# Minibinder design against a fluoroacetyl-CoA-specific thioesterase-like domain-containing protein

Target sequence: MSLEIGTKATIDYKVLNKDLAANLQISKDDAFPEVFATARMVALMECSAAKMMLPLLKDGELSVGVEVNIKHLAPTLEGDTAISTATFVGMEGKLFKFEIEVVDSGGVIGNGTHTRAIVSNERLMNGAKKRVEK

Starting binder sequence: SVREMMRKLVEEAAKRYGVDREKLEEALENMTEQYEKLLKRNPSLRLSIDLDAEPLPPDKKGRKRYRIQVEFFLYDIETGVKIRITILFRLN

Predicted structure:
Amino acid sequence: MSLEIGTKATIDYKVLNKDLAANLQISKDDAFPEVFATARMVALMECSAAKMMLPLLKDGELSVGVEVNIKHLAPTLEGDTAISTATFVGMEGKLFKFEIEVVDSGGVIGNGTHTRAIVSNERLMNGAKKRVEK
Amino acid sequence: SVREMMRKLVEEAAKRYGVDREKLEEALENMTEQYEKLLKRNPSLRLSIDLDAEPLPPDKKGRKRYRIQVEFFLYDIETGVKIRITILFRLN
């Protein structure tokens, strides 16, 4: 099975407290507003593209993100629904290319491009361990 | 089971829209398997599925074509998280 150009996957996701920028601290002194975090919008965008790739995966395979190039254009409050629509736009070698738009109840909140690869989970995990071995 | 849900939806789509049952079932096999594994690994998840078909203009050989929409509604009863996944693809 292959993806046709123009295939779409849409995820409707209610923004939760855990998704707010205020709750994505790296250190205690980080101070961010109580709106949908850009990092969580990116996670949602990746998930919509990844859901489209599920039928392509063999046993032991997953997709992984390779490139993310997006703009976050508007803030979304907790409790609103963010709707991410990924569209498959073609291949670059073995990489799957997507255009993604996210809207909330007020309209477009973000958009951009994303690429993903299919990997063996076992090979990925083993490679990660080998990278840091002496 | 996800396989039983999908089989019933495919049968209804064949009756309602005239889509080729075997081709549609084959196109949905990997999705069916992946969601079945997901539910087995995550007993707090609940799934419902909607399937719809829209006829498209025939190809150059006069064969029937369809745009297929499959919607997966996931609800996690432990966290309350709800996700709708809509996948669009062409058949033929």
């Amino acid at each position: 099975m292959s993806l046709e150009i123009g295939t779409k996957a849409t995820i409707d996701y209610k923004v939760l407290n855990k998704d707010l920028a205020a709750n994505l601290q790296i250190s205690k002194d980080d101070a961010f507003p109580e709106v949908f975090a850009t990092a969580r919008m990116v996670a949602l965008m990746e998930c919509s593209a990844a859901k489209m790739m599920l039928p392509l995966l063999k046993d032991g395979e997953l997709s992984v993100g390779v490139e993310v190039n997006i703009k976050h254009l508007a803030p979304t409050l907790e409790g609103d629904t963010a709707i991410s629509t990924a569209t498959f736009v073609g291949m670059e070698g073995k990489l799957f290319k997507f255009e993604i738009e996210v809207v909330d109840s007020g309209g477009v909140i973000g958009n951009g491009t994303h690429t993903r690869a299919i990997v063996s989970n076992e090979r990925l995990m083993n490679g990660a361990k080998k990278r840091v071995e002496k | 089971s996800v396989r039983e849900m999908m089989r019933k939806l495919v049968e209804e789509a064949a009756k309602r829209y005239g889509v080729d049952r075997e081709k549609l079932e084959e196109a949905l096999e990997n999705m069916t398997e992946q969601y079945e594994k997901l539910l087995k690994r995550n007993p707090s998840l609940r799934l419902s599925i909607d399937l719809d078909a829209e006829p498209l203009p025939p190809d150059k050989k006069g064969r029937k074509r369809y745009r297929i929409q499959v919607e997966f509604f996931l609800y996690d009863i432990e966290t309350g998280v709800k996700i709708r996944i809509t996948i669009l693809f062409r058949l033929n």

All structures and binding outcomes here are computed predictions, not measurements.

## Binder strands 1 and 3

Step 1 tests P55K in binder strand 1, where the proline has no steady contact with the target. Relative to the starting design, P55K is predicted to give an equivalent binder. The lysine also finds no steady partner, probably because the position lies away from the interface. The starting sequence remains the working design.

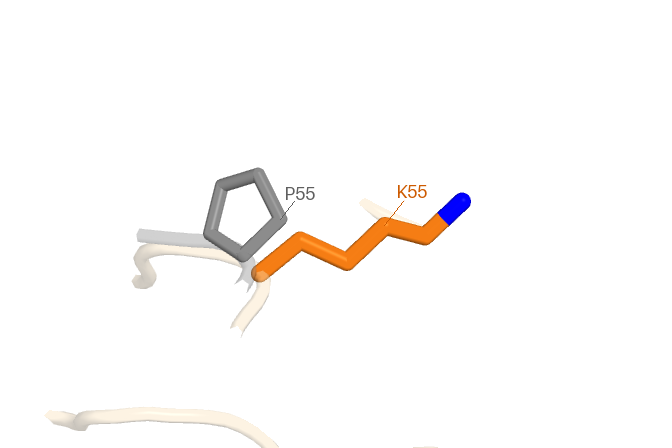
Close-up of P55K, with the old side chain gray and the new one orange; target residues are blue in the close-ups, but none is near enough to appear here. Each close-up shows one of several predicted models, with close polar atoms joined by dashes; a bond that most other predictions lack is treated as absent in the text.

Step 2 tests V81I+K82R+T86L in strand 3. Binder V81 grazes target Y13 and L16, K82 grazes target D12, and T86 forms a backbone hydrogen bond with target T10. Predicted affinity stands above that of the working design, and all three mutations are carried forward. I81 packs against Y13, R82 pairs with the backbone of D12, and L86 pairs with target K8 and packs against it. Binder R84 changes backbone partner from D12 to T10, so the strand has slid along the target. Binder N30 and R90 lose their packing on target P55 and E4, respectively. The new register may fit better, although no single mutation can be credited.

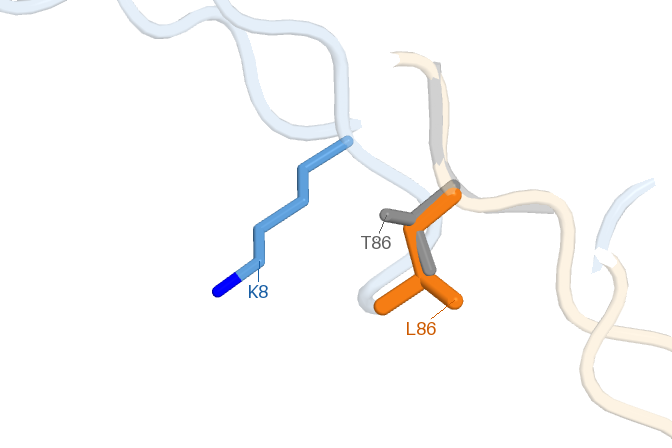
T86L beside target K8, with the old binder laid onto the new pose.

## Binder helix 2 and the target loop

Step 3 tests Q34E in helix 2. Binder Q34 packs against target L54 and hydrogen-bonds to the backbone of target L57. Following the mutation, predicted binding is reduced, and Q34 is retained. The glutamate packs on target P55 but loses the hydrogen bond and lies near target D59. Replacing an amide that can donate hydrogen bonds with a negative charge beside another acid probably explains the loss.

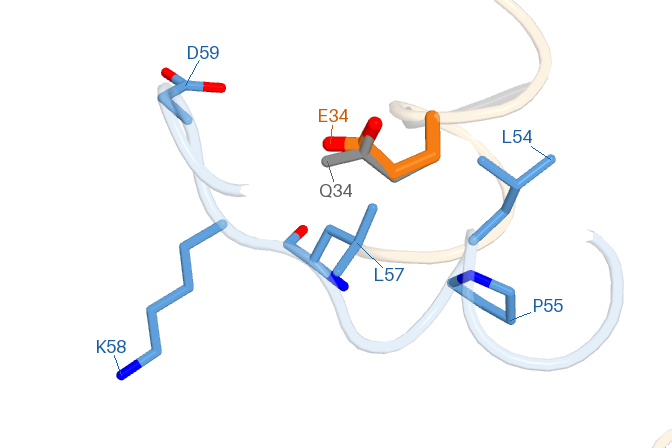
Q34E with target L54, P55, L57, K58 and D59.

## The paired strand and its flanks

Step 4 tests R84A+L86Y+L88N. Binder R84 and L86 pair with target T10 and K8, and L86 also packs on K8. Binder L88 hydrogen-bonds through its backbone to target E4 and T7 and packs against G6 and T7. The combination is predicted to make a far poorer binder than the working design and is discarded. A84 and Y86 preserve the earlier contacts, whereas N88 only brushes E4 and T7. Loosening at this end of the strand is a plausible cause, but L88N is not tested alone.

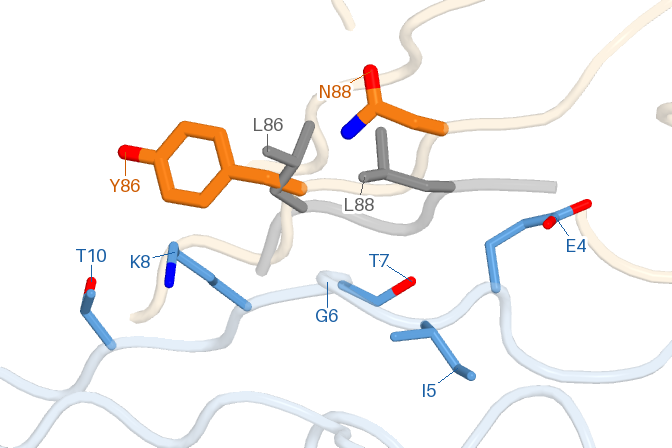
L88N and L86Y with target E4 through K8 and T10.

Step 5 tests L86Q alone, replacing the binder leucine that both pairs with and packs on target K8. Computed affinity falls below that of the working design, so L86 stays. Glutamine keeps the backbone hydrogen bond but loses the packing. This suggests that the side chain contributes in its own right, probably through nonpolar contact with the hydrocarbon stem of the lysine.

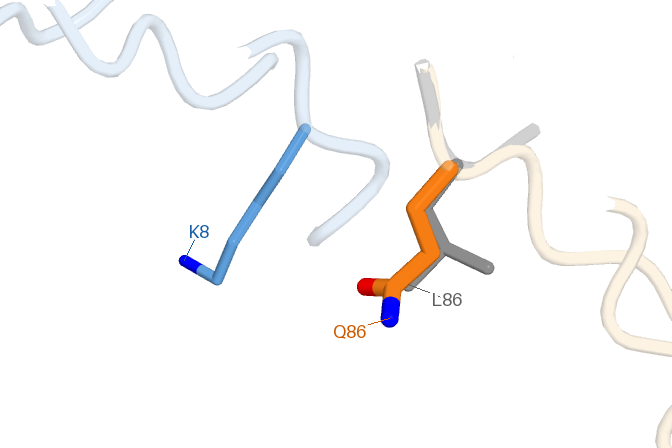
L86Q beside target K8.

Step 6 tests M31Q+L86P+L88A. Binder M31 packs against target M1 and P55, while L86 and L88 hold the strand against target K8, T7, G6 and E4. Predicted binding is greatly reduced, and the mutations are dropped. The variant cannot be placed reliably on the target, so its contacts are unknown. Proline lacks the backbone NH used in strand pairing, and the other two mutations remove nonpolar surface; any of them may contribute.

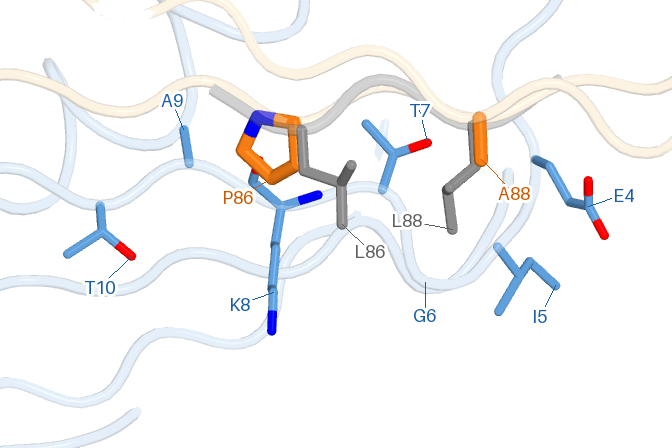
L88A and L86P with target E4 through T10, with the variant laid onto the earlier design's pose.

Step 7 tests A27L+I85T+R90K. Binder A27 makes marginal contact with target M1, I85 packs against target A9 and K51, and R90 forms a salt bridge with target E4. The result is predicted to bind about as well as the working design, which stays unchanged. L27 has no steady contact, and T85 packs on A9, K51 and M52. K90 keeps the salt bridge and packs on E4, as binder L88 now does too. Threonine shares isoleucine's β-branching and lysine shares arginine's charge, which may explain the tolerance, although opposing effects could also cancel.

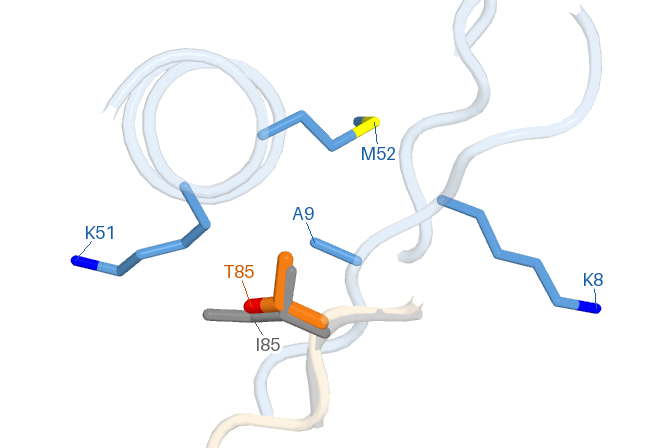
I85T with target K8, A9, K51 and M52.

Step 8 tests I83D+L88Y+F89L. Binder I83 packs against target I11 and K51, L88 has its backbone bonds to E4 and T7, and F89 rests on target M1. Modelled affinity stands below that of the working design, and the set is rejected. D83 gains a salt bridge with K51 but loses I11. Y88 packs on E4, G6 and T7 without the backbone bonds, and L89 still contacts M1. The new charge pair apparently does not offset the lost packing and pairing.

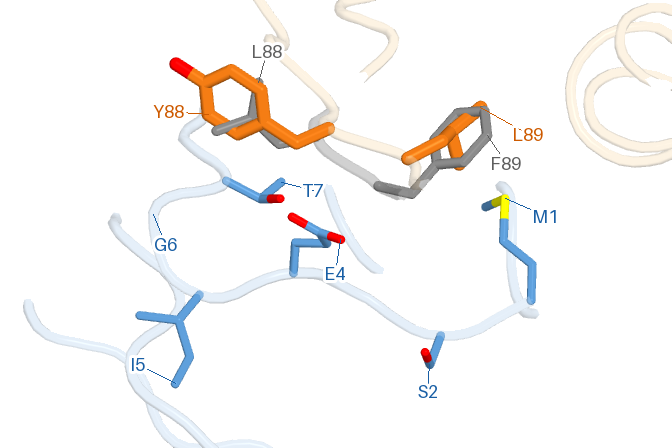
L88Y and F89L with target M1, S2 and E4 through T7.

## Contacts with the target helix

Step 9 tests N30F. Binder N30 hydrogen-bonds to the backbone of target P55, near the end of a helix. Following the mutation, predicted binding is weaker, so N30 is kept. Phenylalanine packs against target P55, L56, L57 and K58 but cannot supply the hydrogen bond. Backbone carbonyls at a helix end often need a donor, and broader packing seems a poor substitute here.

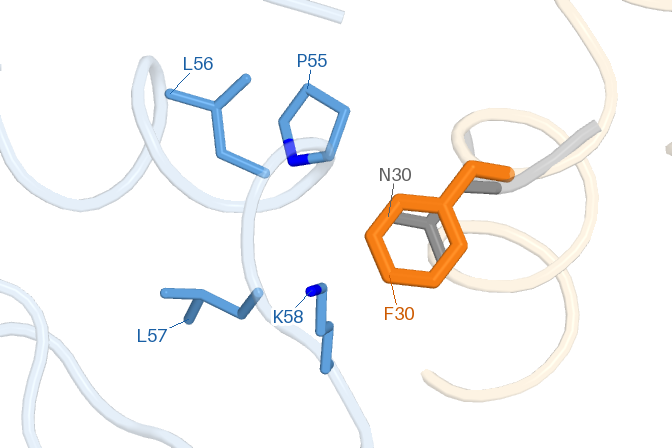
N30F with target P55, L56, L57 and K58.

Step 10 tests I87V. Binder I87 lightly contacts target M1, L3, T7, M52 and P55. The mutation is predicted to give a poorer binder than the working design and is not retained. Valine packs on T7, and the contacts do not clearly explain the decline. The longer isoleucine may better fill the space between the target's strand and helix.

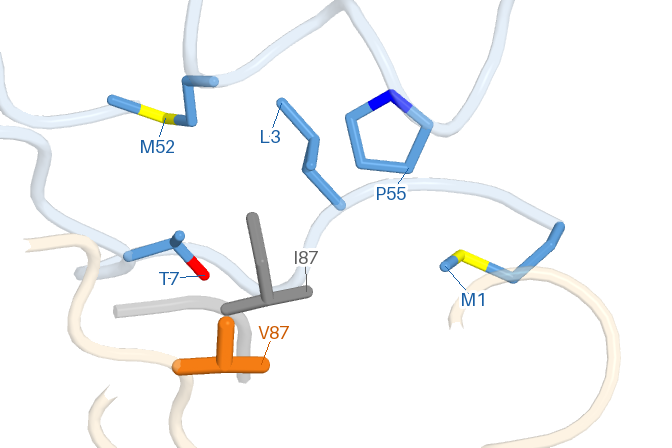
I87V with target M1, L3, T7, M52 and P55.

Step 11 tests I83L, at the binder position that packs against target I11 and K51. Predicted affinity drops below that of the working design, and I83 stays. Leucine retains K51 but loses I11, as aspartate does in step 8. Because leucine and isoleucine have the same size and similar hydrophobicity, shape is the likely difference; β-branching also suits a strand.

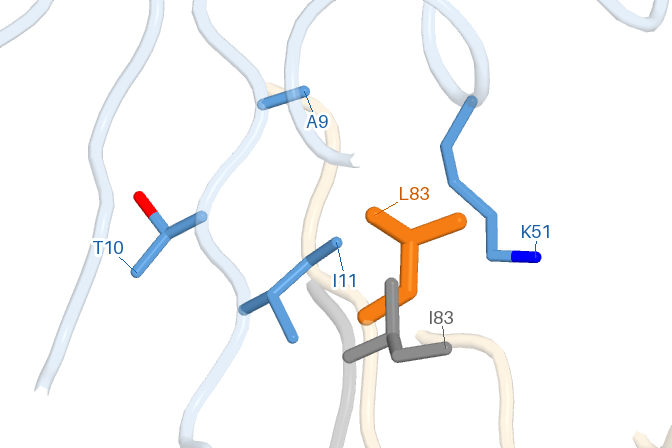
I83L with target A9, T10, I11 and K51.

## Side chains along the strand pairing

Step 12 tests R67H+R82M+R84W. Binder R67, in strand 2, forms a salt bridge with target E4, while R82 and R84 pair with the backbones of target D12 and T10. Computed binding is sharply reduced, and the working design stands. No dependable pose emerges. Losing positive charge near E4 and D12, or adding a bulky ring at 84, could be responsible, but these effects cannot be separated.

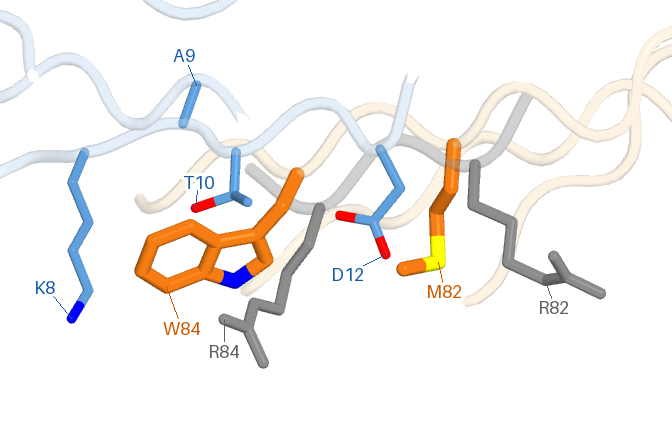
R84W and R82M with target K8, A9, T10 and D12, with the variant laid onto the earlier design's pose.

Step 13 tests R84T. The steady contact of binder R84 is its backbone hydrogen bond with target T10. Relative to the working design, R84T is predicted to give a better binder, and it is carried forward. Threonine makes the same bond, so the contacts do not explain the gain. Its strong preference for β-strands may steady the pairing.

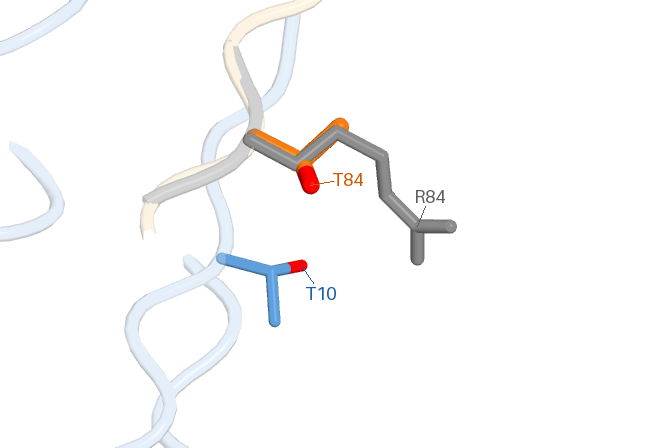
R84T beside target T10.

Step 14 tests I81F+L86D+R90K. Binder I81 packs on target Y13, L86 pairs with and packs on K8, and R90 packs against E4 and forms a salt bridge with it. Predicted affinity stands far below that of the working design, and none of the mutations is kept. The bound pose is uncertain. R90K is tolerated within step 7, which points tentatively to the other two. Aspartate could in principle attract K8, but it favors strands poorly and gives up leucine's nonpolar surface.

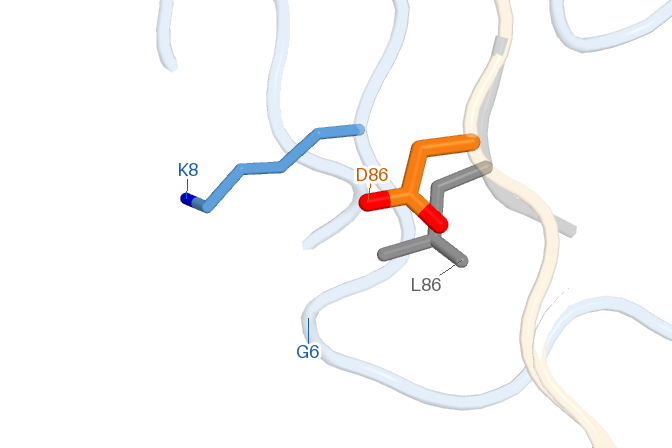
L86D with target G6 and K8.

Step 15 tests Y35W+L86W+I87G. Binder Y35 packs against target L54, L86 against K8, and I87, in the current working design, against M52. Following these mutations, predicted binding is much weaker, and they are discarded. Again no trustworthy pose is obtained. Glycine removes a packing side chain and makes the strand more flexible, while the tryptophans may crowd their neighbors; the individual effects are unresolved.

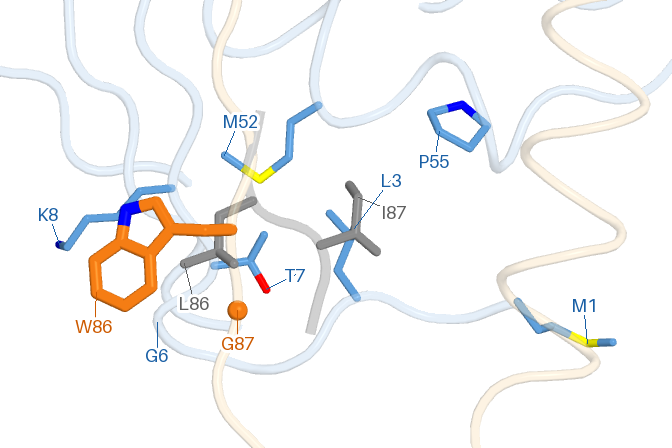
L86W and I87G with target M1, L3, G6, T7, K8, M52 and P55.

## Binder helix 2 near target D59

Step 16 tests E33H. Binder E33 has no steady target contact in the working design, although it lies near the like-charged target D59 in the starting model. The mutation is predicted to give a far better binder and is carried forward. H33 hydrogen-bonds to D59. Binder Q34 also gains a hydrogen bond to D59, and I87 gains packing on target P55. Exchanging an acid for a hydrogen-bond donor probably lets the helix settle against this loop, consistent with the opposite result for Q34E.

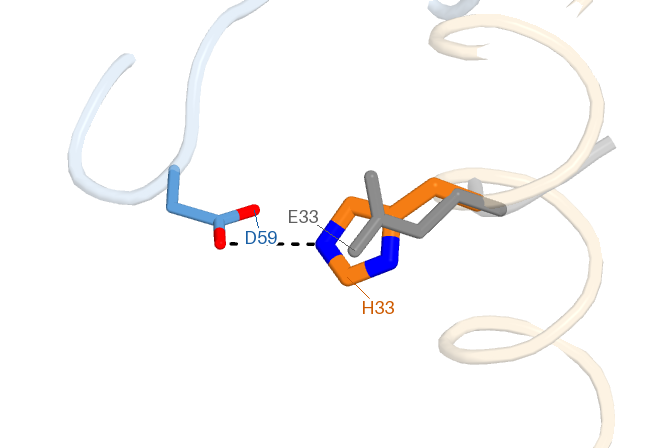
E33H beside target D59.

## The resulting design and the target's preferences

The best design overall carries E33H+V81I+K82R+R84T+T86L. It is predicted to bind far better than the starting design, and its interface is modelled with confidence.

Final binder sequence: SVREMMRKLVEEAAKRYGVDREKLEEALENMTHQYEKLLKRNPSLRLSIDLDAEPLPPDKKGRKRYRIQVEFFLYDIETGIRITILILFRLN

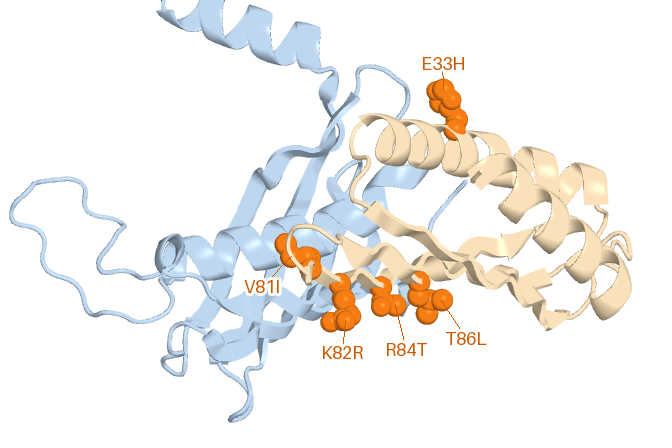
The whole final complex, with the target pale blue, the binder pale orange and the side chains that differ from the start as orange spheres.

The predictions favor a binder strand whose positions 82, 84, 86 and 88 pair with the backbones of target D12, T10, K8 and E4. Threonine is preferred to arginine at 84, and leucine to glutamine at 86. Every variant that replaces L88 fares worse in the predictions, though always alongside other mutations. The intervening positions supply packing: I81 on Y13, I83 on I11 and K51, I85 on A9, K51 and M52, I87 on M52 and P55, and F89 on M1. Even conservative replacements of isoleucine are disfavored at 83 and 87, while 85 appears to accept threonine.

In helix 2, the predictions favor hydrogen-bond donors at 30, 33 and 34, facing the target backbone at P55 and L57 and the acidic D59. Binder M31 and Y35 add packing on the target helix, and positive side chains at 37, 67 and 90 meet D59 and E4. The models argue against acids near D59, against trading the hydrogen bond at 30 for bulk and, less certainly, against proline, glycine or aspartate within the paired strand.